The target is a cysteinyl-tRNA ligase anticodon binding domain-containing protein from Candidatus Magasanikbacteria: MNKIKEKNISPIAYRFFLLQTHYRKQLNFSWEALEAAQNGLKKLQNKVLKLKNENEKIETKKIQADFLKIINDDLNMPEALALIWEAFKDQTIDYNTIIKFDTVLGLDLDQVQEKNIKIPTEVLSLLDQRKTAREKENWSESDRLRDEIKALGFVIKDTSEGQKIF

The starting design is an 82-residue minibinder: SPSPAERAQSVLDSLADAVIDGDAERAQRLIDRLNALDPEALSSISKTDLIYALIEVGVALPEDSPLVREARRRLKRAIAQQ

Predicted starting complex, target first:
């Protein structure tokens, strides 16, 4: 654990890395693989947070049965993760269900919190202008505004759900 | 002196360190210690810690052996009792 902490990689990211390997196989441990696992964990955490904020209850008995079947098949964790990623893609999972699965996965998904980012007013204005530029397909203005926001120390990612700022 | 539960938790924590270090000889000694624990000592360990110990046993010593089979049996029994 000490070397993981020295690289600013969480113990939960180590756990997430282990879940991607069937436990009867030799582990190819590398710092690059752990960093990839940490990035994958961040992606999972963001999807869980979105489910929490949406607070939508849906019928999930099928995926719960499928998850239980996979876990009972000698703790096939890579298949369990694949089921979960597919459920996010297909929108067939809700917050209560992923937290229930986490009693087995042990990834502290109920402790995921929104980041409190203090975004300056001028950056918010530039984001609104960029949204408008993209809606009008003014791509040169969109690129200019991205560069201006980057010069102020912020990074934009365009997603299917809109602009995200870092 | 540490309680049986504290000794069990320490063995599992140390096994994680041995896996990270790639220290198969230390992992083997820790799995020997796991198999020597009183069965009730594992009952106080969280379900998720037991599951990860099960994964780490297989990663640390991937070859099938009586040592690994016994550790897997004990961990699976403790998980089932949660």
């Amino acid at each position: 654990m000490n070397k993981i902490k020295e690289k600013n990689i969480s113990p939960i990211a180590y756990r997430f890395f282990l879940l991607q390997t069937h436990y009867r196989k030799q582990l190819n441990f590398s710092w690059e693989a752990l960093e990839a696992a940490q990035n994958g964990l961040k992606k999972l955490q963001n999807k869980v947070l979105k489910l929490k904020n949406e607070n939508e209850k849906i019928e999930t008995k099928k995926i719960q049965a499928d998850f239980l079947k996979i876990i009972n098949d000698d703790l096939n964790m890579p298949e369990a993760l694949a089921l979960i990623w597919e459920a996010f893609k297909d929108q067939t999972i809700d917050y209560n269900t992923i937290i229930k699965f986490d009693t087995v996965l042990g990834l502290d998904l109920d402790q995921v919190q929104e980041k409190n980012i203090k975004i300056p007013t001028e950056v918010l204005s530039l984001l609104d202008q960029r949204k408008t530029a993209r809606e009008k397909e003014n791509w040169s203005e969109s690129d200019r505004l991205r560069d201006e926001i980057k010069a102020l120390g912020f990074v934009i990612k365009d997603t299917s759900e809109g602009q995200k700022i870092f | 002196s540490p309680s049986p539960a504290e000794r069990a938790q320490s063995v599992l924590d140390s096994l994680a360190d041995a896996v990270i270090d790639g220290d198969a000889e230390r992992a083997q000694r820790l799995i020997d210690r796991l198999n020597a624990l009183d069965p009730e000592a594992l009952s106080s360990i969280s379900k998720t810690d037991l599951i990860y110990a099960l994964i780490e046993v297989g990663v640390a010593l991937p070859e099938d052996s009586p040592l690994v089979r016994e550790a897997r049996r004990r961990l699976k029994r403790a998980i089932a009792q949660q």

The site combines a largely hydrophobic helical surface (target Y14, L18, L19, V104 and L105) with loops that include Y23 to L27, F29 and L75. Target K3, R15, R24 and D74 contribute charges. The binder meets this surface mainly through helix 4, with further contacts from helices 1 and 5. All structures and binding changes are computed rather than measured, and reflect how a predictive model rates each interface. Each mutant is built on, and compared with, the best design so far, called the parent.

The Y52N mutant's predicted grip on the target is far looser than the parent's. Binder Y52, in helix 4, lies against target R15, L18, L19 and L105 and hydrogen bonds to the L105 backbone. Asparagine keeps only the L18 contact, probably because it is too short and polar to cover this patch.

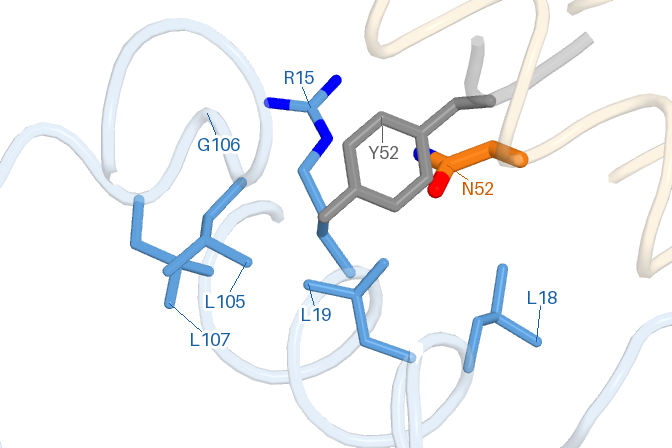
Y52N is shown with the old side chain in gray, the new one in orange and target residues, including R15, L18, L19 and L105, in blue. Here and below, any dashes link polar atoms that lie close in one sampled model; the text goes by what most predictions agree on, which may be fewer bonds.

The expected effect of E56M is much weaker binding. Binder E56, one helical turn further on, hydrogen bonds to target Y14 and rests against L18. Methionine has similar reach but lacks the carboxylate, which may explain the loss, although the model cannot place this mutant reliably.

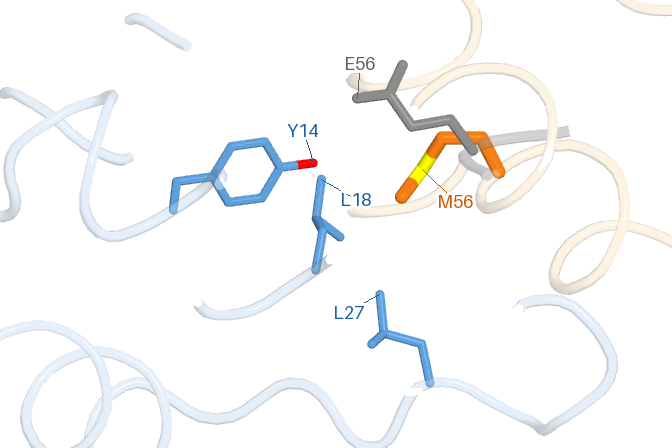
E56M is shown with target Y14, L18 and L27.

As a result of Y52W, predicted affinity decreases sharply. No dependable bound structure emerges to compare with the tyrosine's contacts. Tryptophan is aromatic too, but it is larger and has no hydroxyl, so it may fit poorly beside target L105.

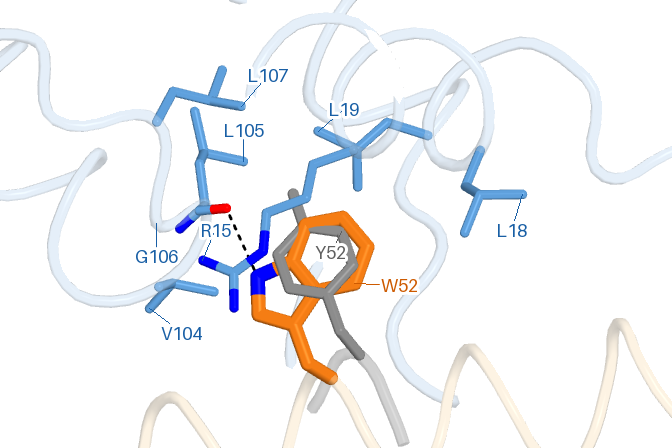
Y52W is shown with target R15, L18, L19 and V104 to L107.

After I51R, the modelled affinity for the target is far lower. Binder I51, in helix 4, makes a hydrophobic contact with target V104. The mutant's placement is uncertain, but a long, charged side chain is plausibly costly against such a nonpolar neighbour.

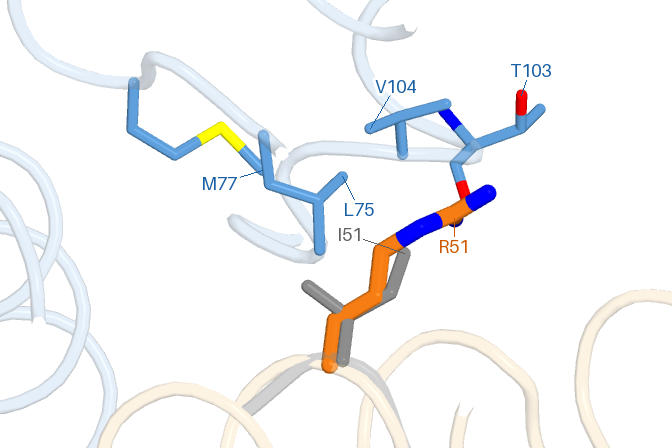
I51R is laid onto the parent's pose, beside target L75, M77, T103 and V104.

In the computational screen, I55K is predicted to leave binding about the same. Binder I55, in helix 4, touches target Y23. Lysine keeps that contact, reaches target L18 and L27, and hydrogen bonds to T21 and the H22 backbone. The cost of partly burying a charge may offset these additions, and the swap is not kept.

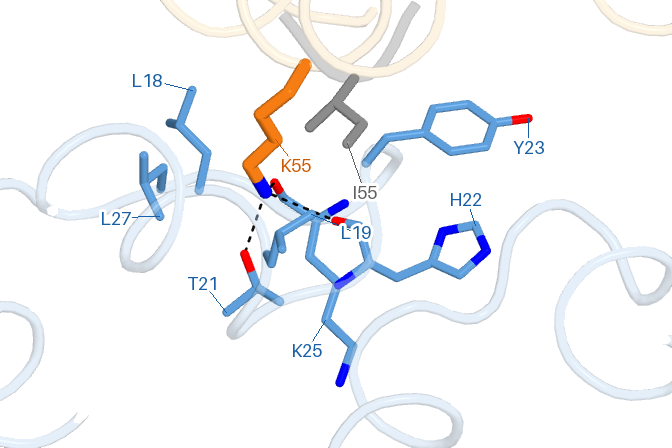
I55K is shown among target residues including L18, T21, H22, Y23 and L27.

The V59G mutant is modelled to grip the target more tightly than the parent. Binder V59, in helix 4, sits against target L27, whereas glycine only grazes Q26 and L27. Elsewhere, binder T48 trades its contact with target G106 for hydrogen bonds to the T103 and V104 backbones, binder E56 settles against target Y14, and binder I51 leaves target V104. Removing the valine may let the whole helix seat better. V59G becomes the parent.

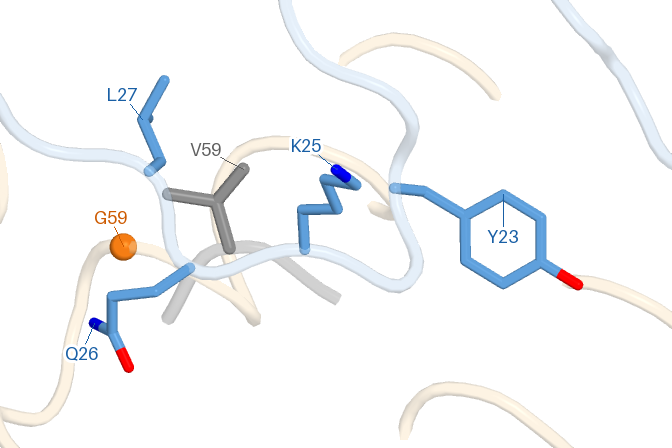
V59G is shown with target Y23, K25, Q26 and L27.

The predicted effect of G58L is that binding gets much weaker. In the parent, the backbone of binder G58, in helix 4, hydrogen bonds to target Q26. Leucine loses this bond and leans on target Y23, while binder T48 loses its new hydrogen bonds. The added bulk appears to displace the helix, and fresh contacts between binder helix 1 and target M1 and N2 do not compensate.

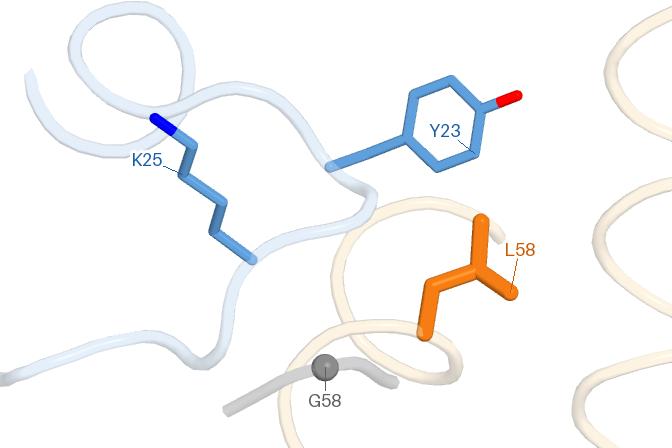
G58L is shown with target Y23 and K25.

With D21W, computed affinity decreases. Binder D21, in helix 1, forms a salt bridge with target K3. Tryptophan instead lies against target N2 and K3, while binder E56 no longer nestles against target Y14, nor binder R72 against target R24. Either the missing charge or the large ring could be responsible.

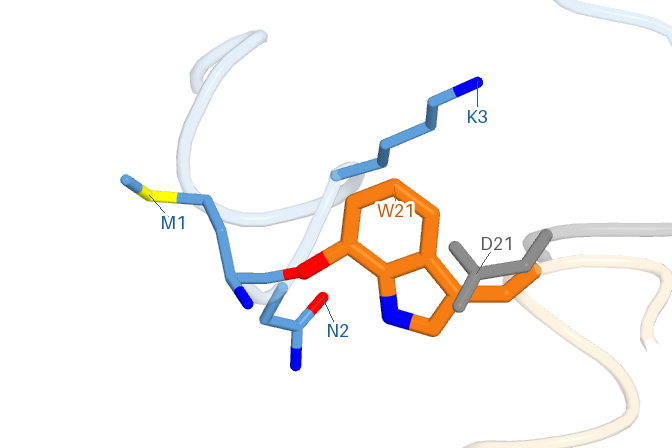
D21W is shown with target M1, N2 and K3.

After D21L, the predicted affinity is essentially the same. Leucine also gives up the salt bridge to target K3, and finds no lasting contact in its place. The bridge therefore seems dispensable, which points to bulk as the problem with tryptophan. The parent keeps D21.

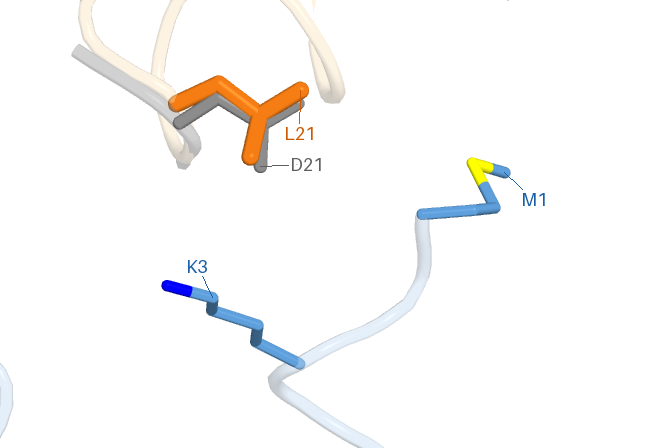
D21L is shown with target M1 and K3.

Screened on the V59G parent, Y52W is predicted to weaken binding. Tryptophan retains the tyrosine's contacts with target R15 and L18 and adds G106, but loses L19, L105 and the backbone hydrogen bond. The salt bridge from binder D49 to target R15 also disappears, suggesting that the larger ring disturbs its neighbours.

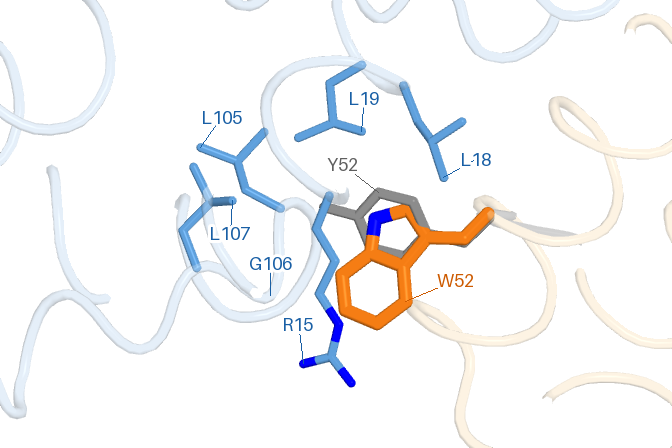
Y52W is shown with target R15, L18, L19 and L105 to L107.

The E63H mutant's computed grip is tighter than the parent's. Binder E63, in the loop after helix 4, only brushes target Q26. Histidine lies against K25 and Q26 and hydrogen bonds to Q26 through both its side chain and its backbone, which probably anchors the two loops together. Binder V19 and I55 also gain contacts with target F29 and L27, respectively, while binder I79 leaves target L75. V59G+E63H becomes the parent.

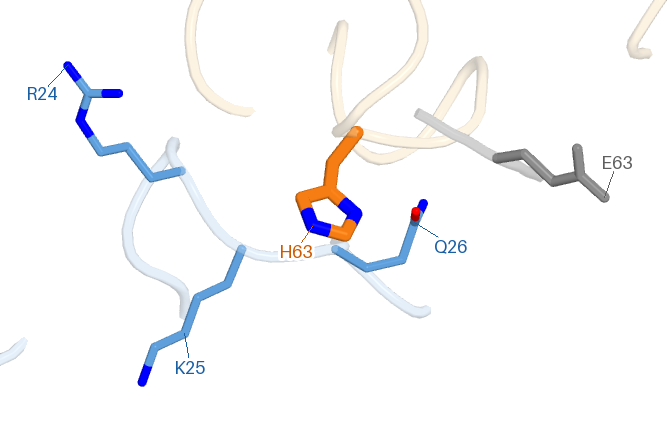
E63H is shown with the old binder laid onto the new pose, beside target R24, K25 and Q26.

P62Q is expected to make binding much weaker. Binder P62, in the same loop, hardly reaches target Q26, and glutamine makes no consistent contact, so the local contacts do not explain the result. Further away, binder V19 and I55 lose their new contacts, and binder T48 loses its hydrogen bond to target T103. Proline may act indirectly by restricting the loop's shape.

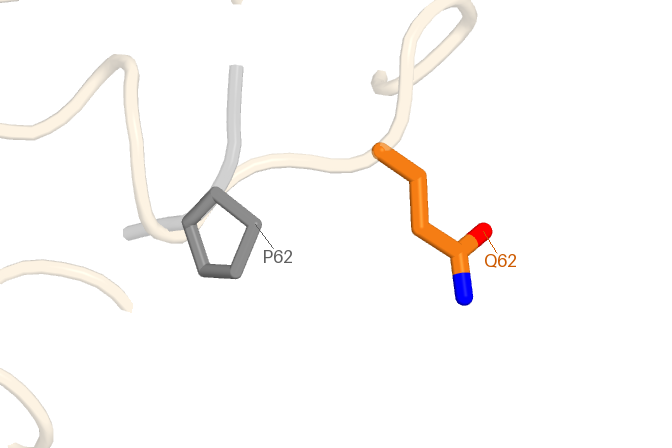
P62Q is shown with the old binder laid onto the new pose, with no target residue near enough to draw.

As a result of D21S, predicted affinity roughly holds. Serine drops the salt bridge to target K3 and forms no persistent contact of its own. As with leucine, this suggests that the charge at this position contributes little. The parent is unchanged.

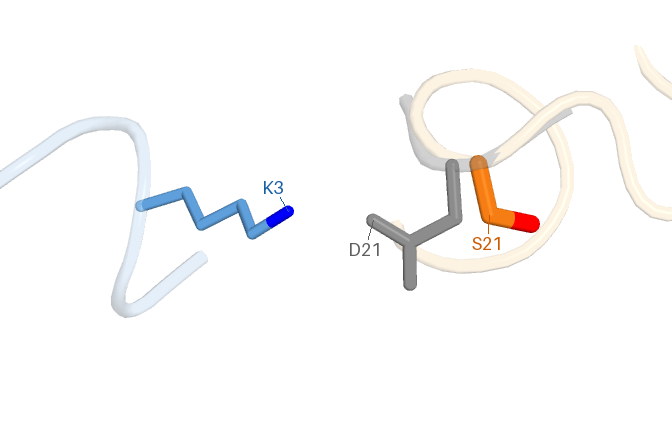
D21S is shown with target K3.

After P62S, the computed affinity is lower. Serine skims target Q26 just as proline does, yet binder V19 again parts from target F29 and binder T48 loses its bond to target T103. Binder A16 also leaves target Y14. The penalty is smaller than with glutamine, but both swaps fit the idea that a rigid loop helps position the binder.

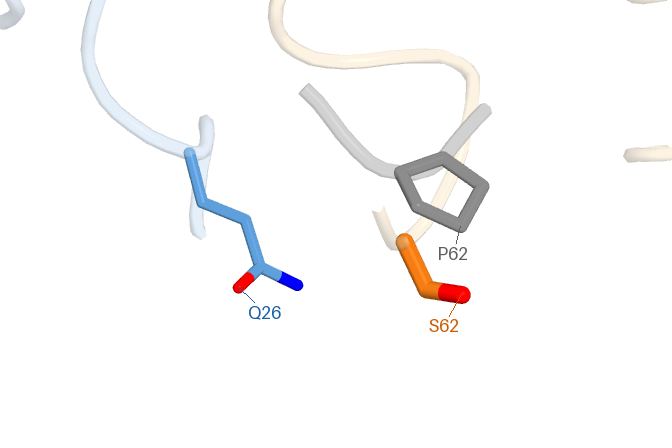
P62S is shown with target Q26.

Screened on the V59G+E63H parent, Y52W is predicted to weaken binding greatly. The model finds no reliable arrangement of the complex, so the new contacts are unknown. Tryptophan has now fared worse on three parents, which suggests that the patch formed by target R15, L18, L19 and L105 suits tyrosine's particular shape and hydroxyl.

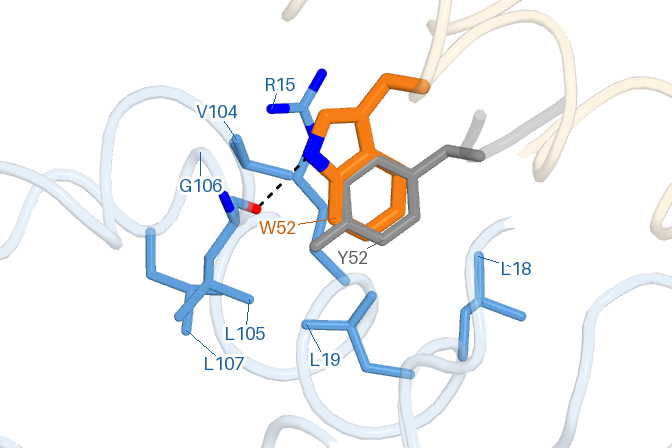
Y52W is shown beside target R15, L18, L19 and V104 to L107.

The G58S mutant's modelled grip is far looser than the parent's. The backbone of binder G58 here hydrogen bonds to target Q26 and to the L27 backbone. Serine bonds to the target Y23 backbone instead, and binder I20 loses contact with target F29 and W31. Together with G58L, this implies that even a small side chain obstructs the close approach to the target loop.

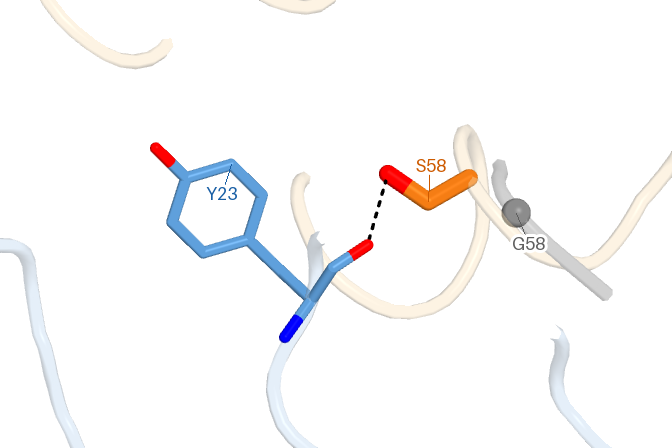
G58S is shown with target Y23.

The expected effect of E56A is that binding gets much weaker. Glutamate hydrogen bonds to target Y14 and lies against Y14 and L18, whereas alanine makes only glancing contact with Y14 and L27. Binder D49 also loses its salt bridge to target R15, and binder Y52 no longer rests on target L105. Since methionine fares poorly too, the polar tip of glutamate probably matters as well as its length.

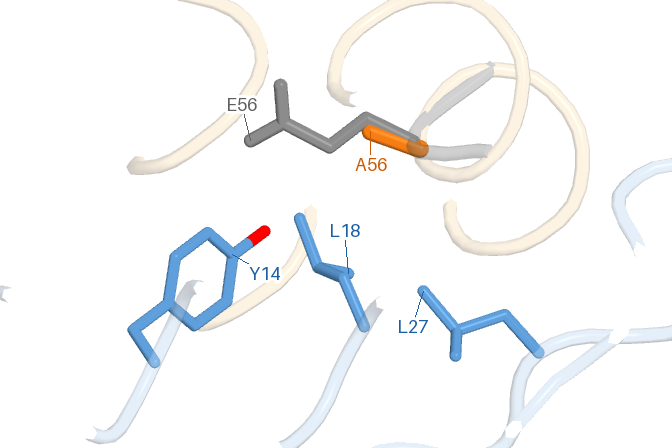
E56A is shown with target Y14, L18 and L27.

The best design overall is V59G+E63H, which has a confidently modelled interface and is predicted to bind far better than the starting design: SPSPAERAQSVLDSLADAVIDGDAERAQRLIDRLNALDPEALSSISKTDLIYALIEVGGALPHDSPLVREARRRLKRAIAQQ

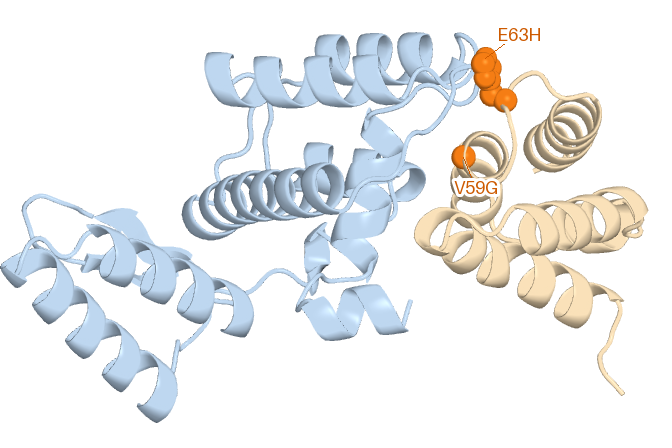
The final complex is shown with the target in pale blue, the binder in pale orange and the swapped positions, V59G and E63H, as orange spheres.

The predictions favor a binder whose helix 4 fits closely across this site. They prefer tyrosine at binder position 52, covering target R15, L18, L19 and L105, and glutamate at 56, bonding to target Y14. Nonpolar isoleucine suits position 51. Glycine is preferred at 58, where the backbone itself meets target Q26 and L27, and at 59, where less bulk appears to improve seating. In the following binder loop, proline at 62 seems to hold the shape, while histidine at 63 engages target K25 and Q26.

The predictions disfavor asparagine or tryptophan at binder position 52, nonpolar replacements at 56, arginine at 51, a side chain at 58 and more flexible residues at 62. Position 55 tolerates lysine, and position 21 accepts leucine or serine but not bulky tryptophan. Extra contacts alone do not ensure better predicted binding, so each swap is best judged by its effect on the whole interface.